# Side-chain substitutions in a nanobody against a tetratricopeptide repeat protein

The surface covered by the binder was a largely helical face towards the C-terminal end of the target, a tetratricopeptide repeat protein from *Glaesserella parasuis* (possibly a single domain of it). The binder was a 117-residue nanobody, numbered here sequentially rather than by an antibody scheme.

Target sequence: QDYHQAVKWYQKAAEQGRAEAQYNLGLMYDNGQGVNQDYHQAAKWYQKAAEQGHAKAQVNLGVMYDKGQGVNQDYHQAVKWYQKAAEQG

Starting nanobody: QVQLVESGGGLVQSGDSLRLSCTASGRISNFAGMGWYRQAPGKRRELVADILSSGYTNYADSVKGRFTISRDNTKDTVYLQMNSLKPEDTAVYYCNAINSNGGAAYWGKGTQVTVSS

Computed backbone of the complex, before any changes:
């Protein structure tokens, strides 16, 4: 697997506003795949996808607020994003 | 695949209490959160209460001070203790779980709570 190449392609698509790419780029920063792990960058990209209604990004952003990863811990934000994801299911 | 089964609903009088239970077919410790929603006739489904894996609880303003959510991981069950019930609490109550892996939400079939004046 070539995670570095995948990050390059997700970066281009994410910058074009594609929610699935924003979610995947967030995931790569979250896990340190193809880039050094960076929770701030993960939260930023999850946020963009979540605002577009991407349910998995909404859950992952909720988890980041729940645990204070890349953002200051905030249970109100966590439940807000979990609720948005639940409403789509 | 996870199934959520609600129980404890029924017909009660204003001022009574009820306790709802929601038992999962899998381990509830694997969920990011679990909670209760309700839907009254002609209304949108609304959040009642939820409890995160951390133990943090969140309540709708309309039920604060009257309802308490809790969970028992050993029984894979989430409870909603509903005190001081009002006719406005009449609704179908749905259990909900958020799977932190995969983003899927699970819903129970609902249990009817009817509060007569």
């Amino acid at each position: 697997q070539d995670y570095h190449q995948a990050v390059k392609w997700y970066q281009k698509a994410a910058e074009q506003g594609r929610a699935e790419a924003q979610y995947n780029l967030g995931l790569m920063y979250d896990n340190g795949q193809g880039v050094n792990q960076d929770y701030h960058q993960a939260a930023k990209w999850y946020q963009k996808a979540a605002e577009q209604g991407h349910a998995k990004a909404q859950v992952n952003l909720g988890v980041m607020y729940d645990k204070g990863q890349g953002v200051n811990q905030d249970y109100h934000q966590a439940v807000k994003w979990y609720q948005k994801a639940a409403e789509q299911g | 695949q996870v199934q959520l089964v609600e129980s404890g609903g029924g017909l009660v009088q204003s001022g009574d209490s009820l306790r709802l239970s929601c038992t999962a077919s899998g381990r509830i410790s694997n969920f990011a959160g679990m909670g209760w929603y309700r839907q009254a006739p002609g209304k949108r489904r609304e959040l009642v209460a939820d409890i995160l894996s951390s133990g943090y609880t969140n309540y709708a303003d309309s039920v604060k001070g009257r309802f308490t959510i809790s969970r028992d991981n050993t029984k894979d069950t989430v409870y909603l203790q509903m005190n001081s019930l009002k006719p406005e609490d009449t609704a179908v109550y749905y259990c909900n779980a958020i799977n932190s892996n995969g983003g899927a939400a699970y819903w129970g079939k609902g249990t009817q709570v009817t509060v007569s004046s």

All structures and changes in binding were predicted computationally, and none was confirmed by measurement. Each trial made one substitution in the parent, the best design up to that point, and was compared with it.

## The CDR2 contacts

Following Leu52Gly, the binder was predicted to bind more weakly. Leu52 had rested against target Val79 and Tyr82, whereas the variant could not be placed reliably on the target. Removing the side chain presumably cost a hydrophobic anchor.

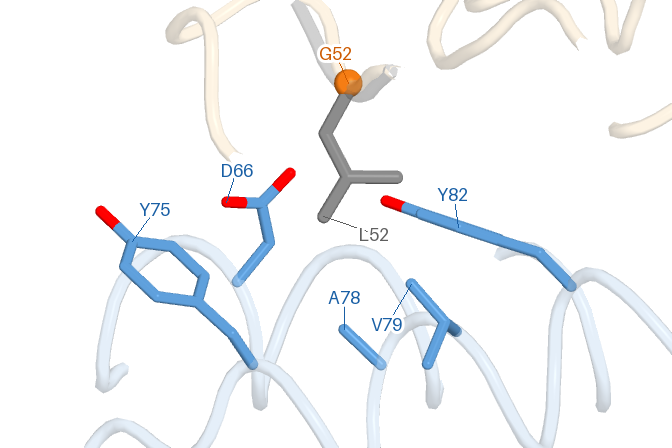
Leu52Gly laid onto the parent's pose near target Tyr75, Val79 and Tyr82, with the old side chain in gray, the new in orange and target residues in blue. These views use one predicted model apiece and draw its polar contacts as dashes; the text follows the consensus of the predictions, so the two can differ.

The Leu52Trp variant was predicted to be less able to bind, and it too lacked a dependable pose. Tryptophan is hydrophobic, but its broad rings may not have fitted where leucine met target Val79 and Tyr82.

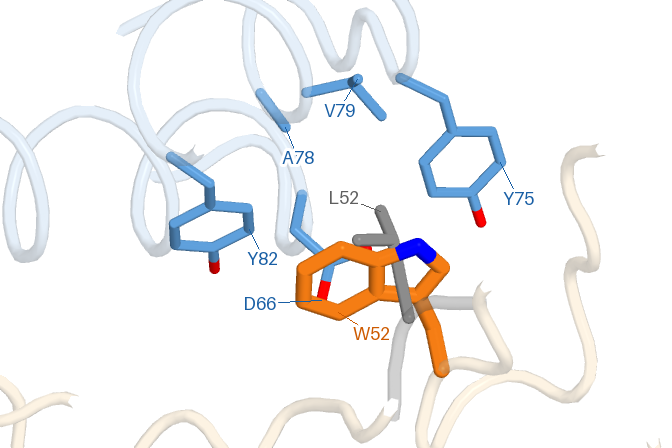
Leu52Trp with target Tyr75, Val79 and Tyr82.

Tyr56Thr rendered the binder less potent in the predictions. Tyr56 had lain against target Tyr75 and Val79 and hydrogen-bonded to His76. No trustworthy pose emerged, but threonine was probably too short to span these residues. The starting design remained the parent.

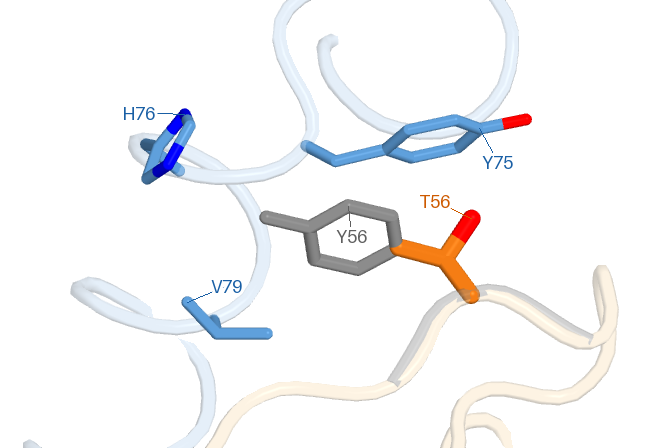
Tyr56Thr laid onto the parent's pose near target Tyr75, His76 and Val79.

## The CDR3 loop

After Ala104Glu, the predicted affinity was higher, and the variant became the parent. Alanine had made no stable contact, and glutamate only grazed target Val59. Elsewhere, binder Leu52 reached target Tyr75 and the Gly103 backbone hydrogen-bonded to target Asn60, while binder Ala32 and Ile98 lost contact with target Tyr82 and Val59, respectively. The benefit may therefore have come from a shift in the interface.

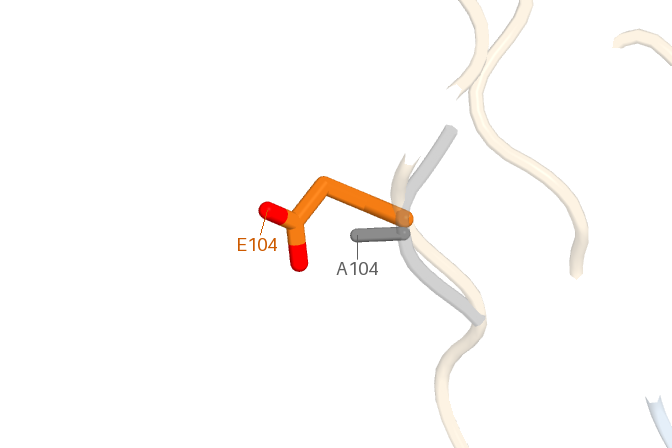
Ala104Glu, with the earlier binder laid onto the new pose and no target residue close enough to be drawn.

Gly103Tyr was predicted to bind more loosely than the parent. The glycine's backbone hydrogen bond to target Asn60 gave way to tyrosine contacts with target Leu27 and Asn60 and a hydrogen bond to Asp30. These additions did not explain the decline, although a bulky ring may have strained the loop.

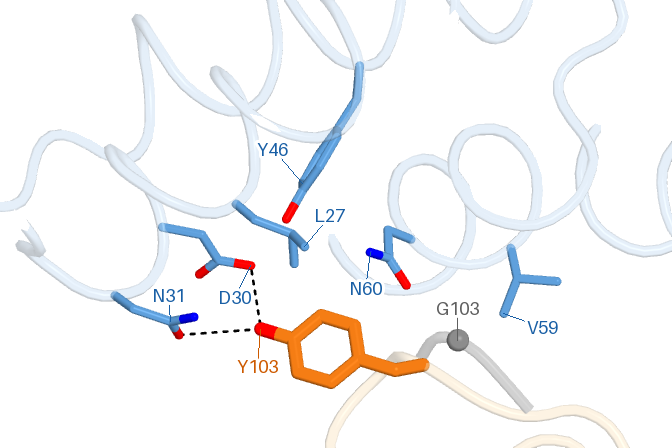
Gly103Tyr with target Leu27, Asp30 and Asn60.

## The CDR1 and CDR2 surface

For Gly33Tyr, the predicted affinity improved greatly, and the substitution was carried forward. Glycine had offered no consistent contact, whereas tyrosine lay against target Tyr82 and Gln83, plausibly filling unused space. Binder Asp50 also gained a hydrogen bond to target Gln83 as Leu47 lost contact with it, and Ile98 returned to target Val59.

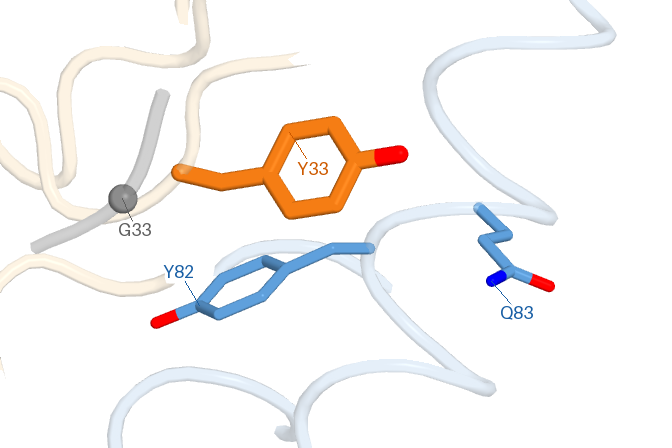
Gly33Tyr with target Tyr82 and Gln83.

Following Asp50Leu, the binder was expected to bind far more weakly. Leucine touched target Val79 but could not reproduce the aspartate's hydrogen bond to Gln83. New hydrogen bonds from binder Ser54 to target Tyr75 and from Trp107 to the target Ala86 backbone did not compensate, suggesting that Gln83 needed a polar partner here.

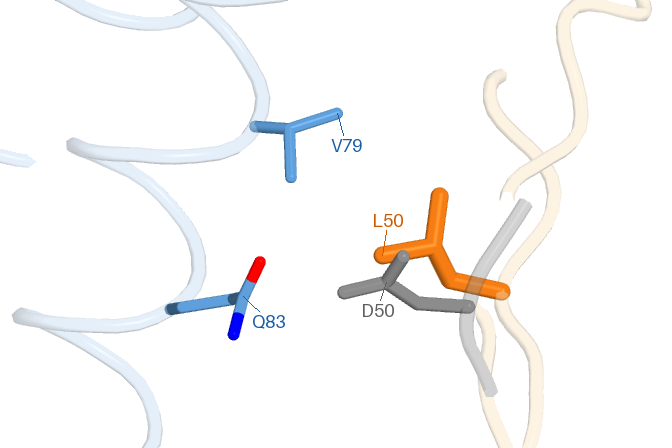
Asp50Leu with target Val79 and Gln83.

The Leu52Ile variant was predicted to be about as able to bind as the parent, which was retained. Both isomers met target Tyr75, Val79 and Tyr82, so the site apparently tolerated different branching at the same volume.

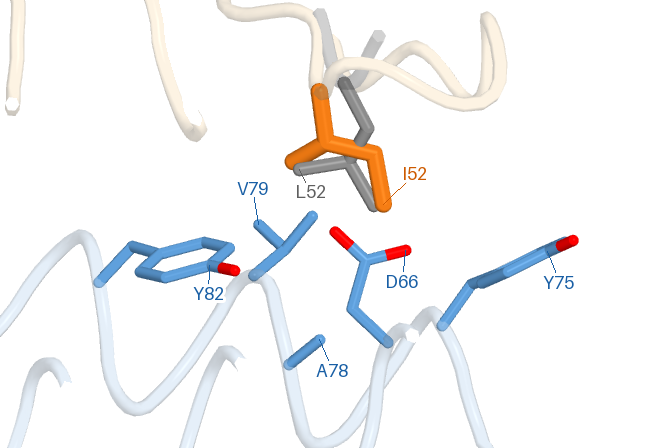
Leu52Ile with target Tyr75, Val79 and Tyr82.

Tyr33His rendered the binder less potent by prediction. Histidine kept the contact with target Tyr82 but lost that with Gln83, probably because its smaller, more polar ring covered less of the surface.

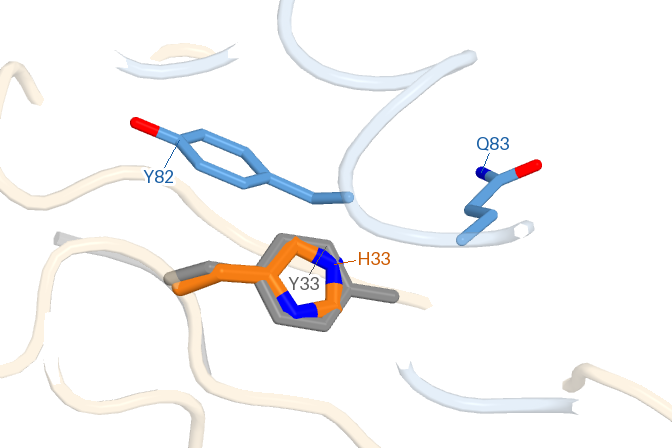
Tyr33His with target Tyr82 and Gln83.

After Ala32Pro, the computed affinity was higher, making this variant the parent. Ala32 had by then regained its contact with target Tyr82, and proline touched the same residue, so contacts alone did not explain the gain. Proline restricts the backbone and may have held CDR1 in a suitable shape.

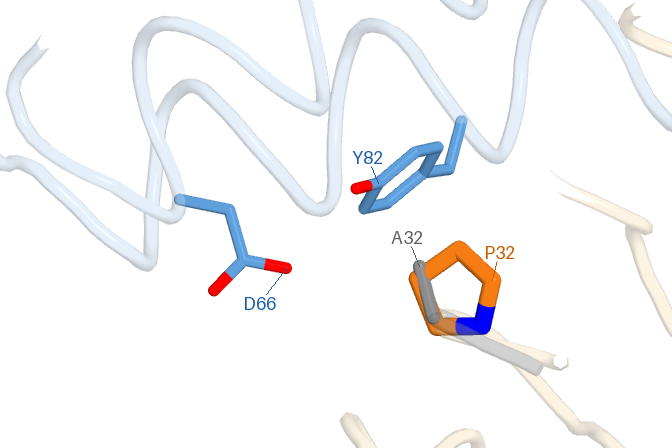
Ala32Pro with target Asp66 and Tyr82.

## Across the three loops

Asn96Glu was predicted to bind far more loosely than the parent. Asparagine, at the base of CDR3, had only brushed target Ala86, and glutamate pressed more closely against it. Burying a charge beside a methyl group is costly, which could account for the loss.

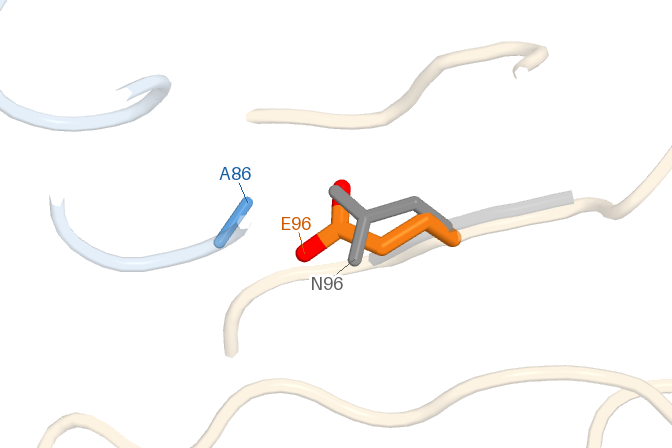
Asn96Glu with target Ala86.

For Leu52Ala, the predicted affinity declined sharply. Leucine had bridged target Tyr75, Val79 and Tyr82, but alanine scarcely reached Val79, and binder Trp107 also lost contact with target Ala86. A methyl group seemed too small to fill the site.

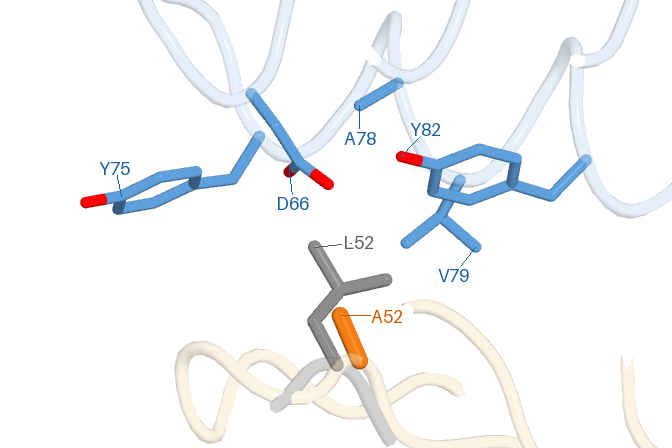
Leu52Ala with target Tyr75, Val79 and Tyr82.

Following Tyr33Arg, modelled binding was much weaker. Arginine touched target Tyr82 and Gln83 just as tyrosine had, so the difference probably lay in its chemistry. A flexible, charged chain may have been a poor replacement for a rigid ring on this uncharged patch.

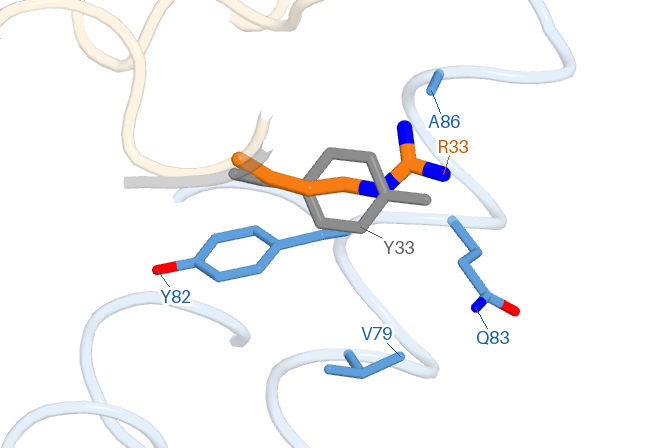
Tyr33Arg with target Val79, Tyr82, Gln83 and Ala86.

The Leu52Phe variant was predicted to be far less able to bind. No credible pose replaced the one in which leucine met target Tyr75, Val79 and Tyr82. With the earlier variants, this implied that the site required a medium-sized aliphatic side chain.

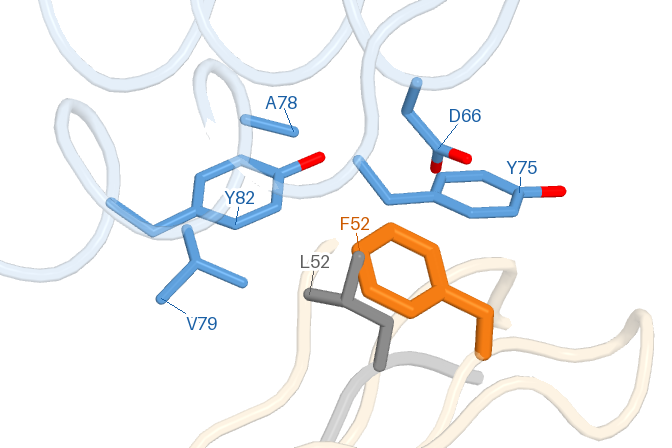
Leu52Phe with target Tyr75, Val79 and Tyr82.

Gly103Ala rendered the binder more potent in the predictions and was adopted. In this parent, glycine only skimmed target Lys56 and Val59, whereas alanine sat against both. A methyl group apparently added nonpolar contact without the bulk of the tyrosine tried in an earlier parent.

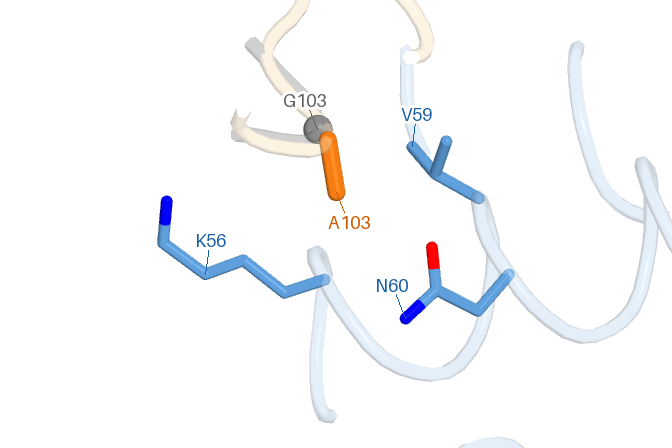
Gly103Ala with target Lys56, Val59 and Asn60.

After Tyr56Phe, the predicted affinity was about the same, and tyrosine was kept. Both rings lay against target Tyr75, His76 and Val79, and the starting design's hydrogen bond to His76 was already absent from this parent. Given the threonine result, the ring appeared to matter more than the hydroxyl.

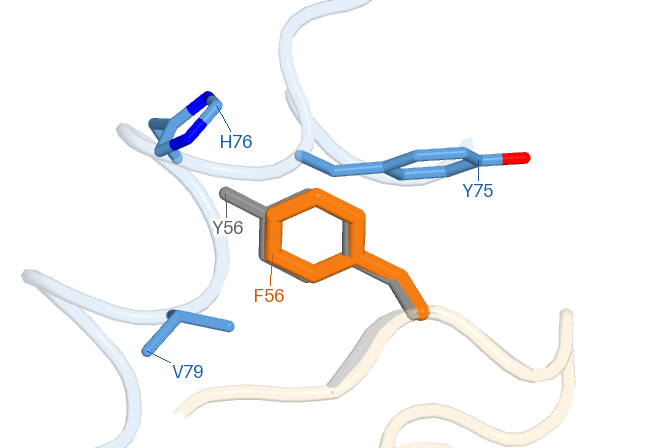
Tyr56Phe with target Tyr75, His76 and Val79.

## The complete interface

The best design combined Ala32Pro, Gly33Tyr, Gly103Ala and Ala104Glu. It was predicted to bind far better than the starting nanobody, and its interface was modelled with confidence.

Final nanobody: QVQLVESGGGLVQSGDSLRLSCTASGRISNFPYMGWYRQAPGKRRELVADILSSGYTNYADSVKGRFTISRDNTKDTVYLQMNSLKPEDTAVYYCNAINSNGAEAYWGKGTQVTVSS

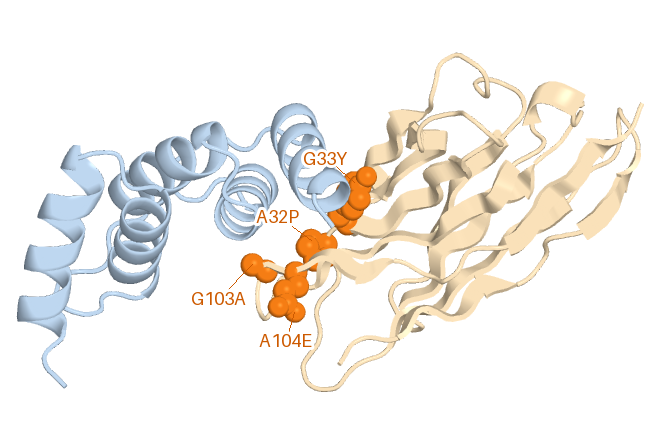
The final complex, with the target in pale blue, the binder in pale orange and side chains that differ from the start as orange spheres.

The predictions favored close nonpolar coverage of target Tyr75, Val79 and Tyr82, supplied by leucine or isoleucine at binder position 52 and tyrosine or phenylalanine at 56. Target Tyr82 and Gln83 were best served by tyrosine at 33, with proline at 32 and a hydrogen-bonding aspartate at 50.

In CDR3, they favored a small alanine at 103 against target Lys56 and Val59, and glutamate at 104, which in the final model formed a salt bridge with Lys56. The binder's Gly102 backbone also hydrogen-bonded to that lysine. Binder Ile98 met target Val59 and Tyr82, and Trp107 hydrogen-bonded to the backbone of target Ala86 and Gly89, although none of these three binder positions was varied.

The predictions argued against very small or aromatic residues at binder position 52, threonine at 56, histidine or arginine at 33, leucine at 50, tyrosine at 103, and glutamate at 96 beside target Ala86.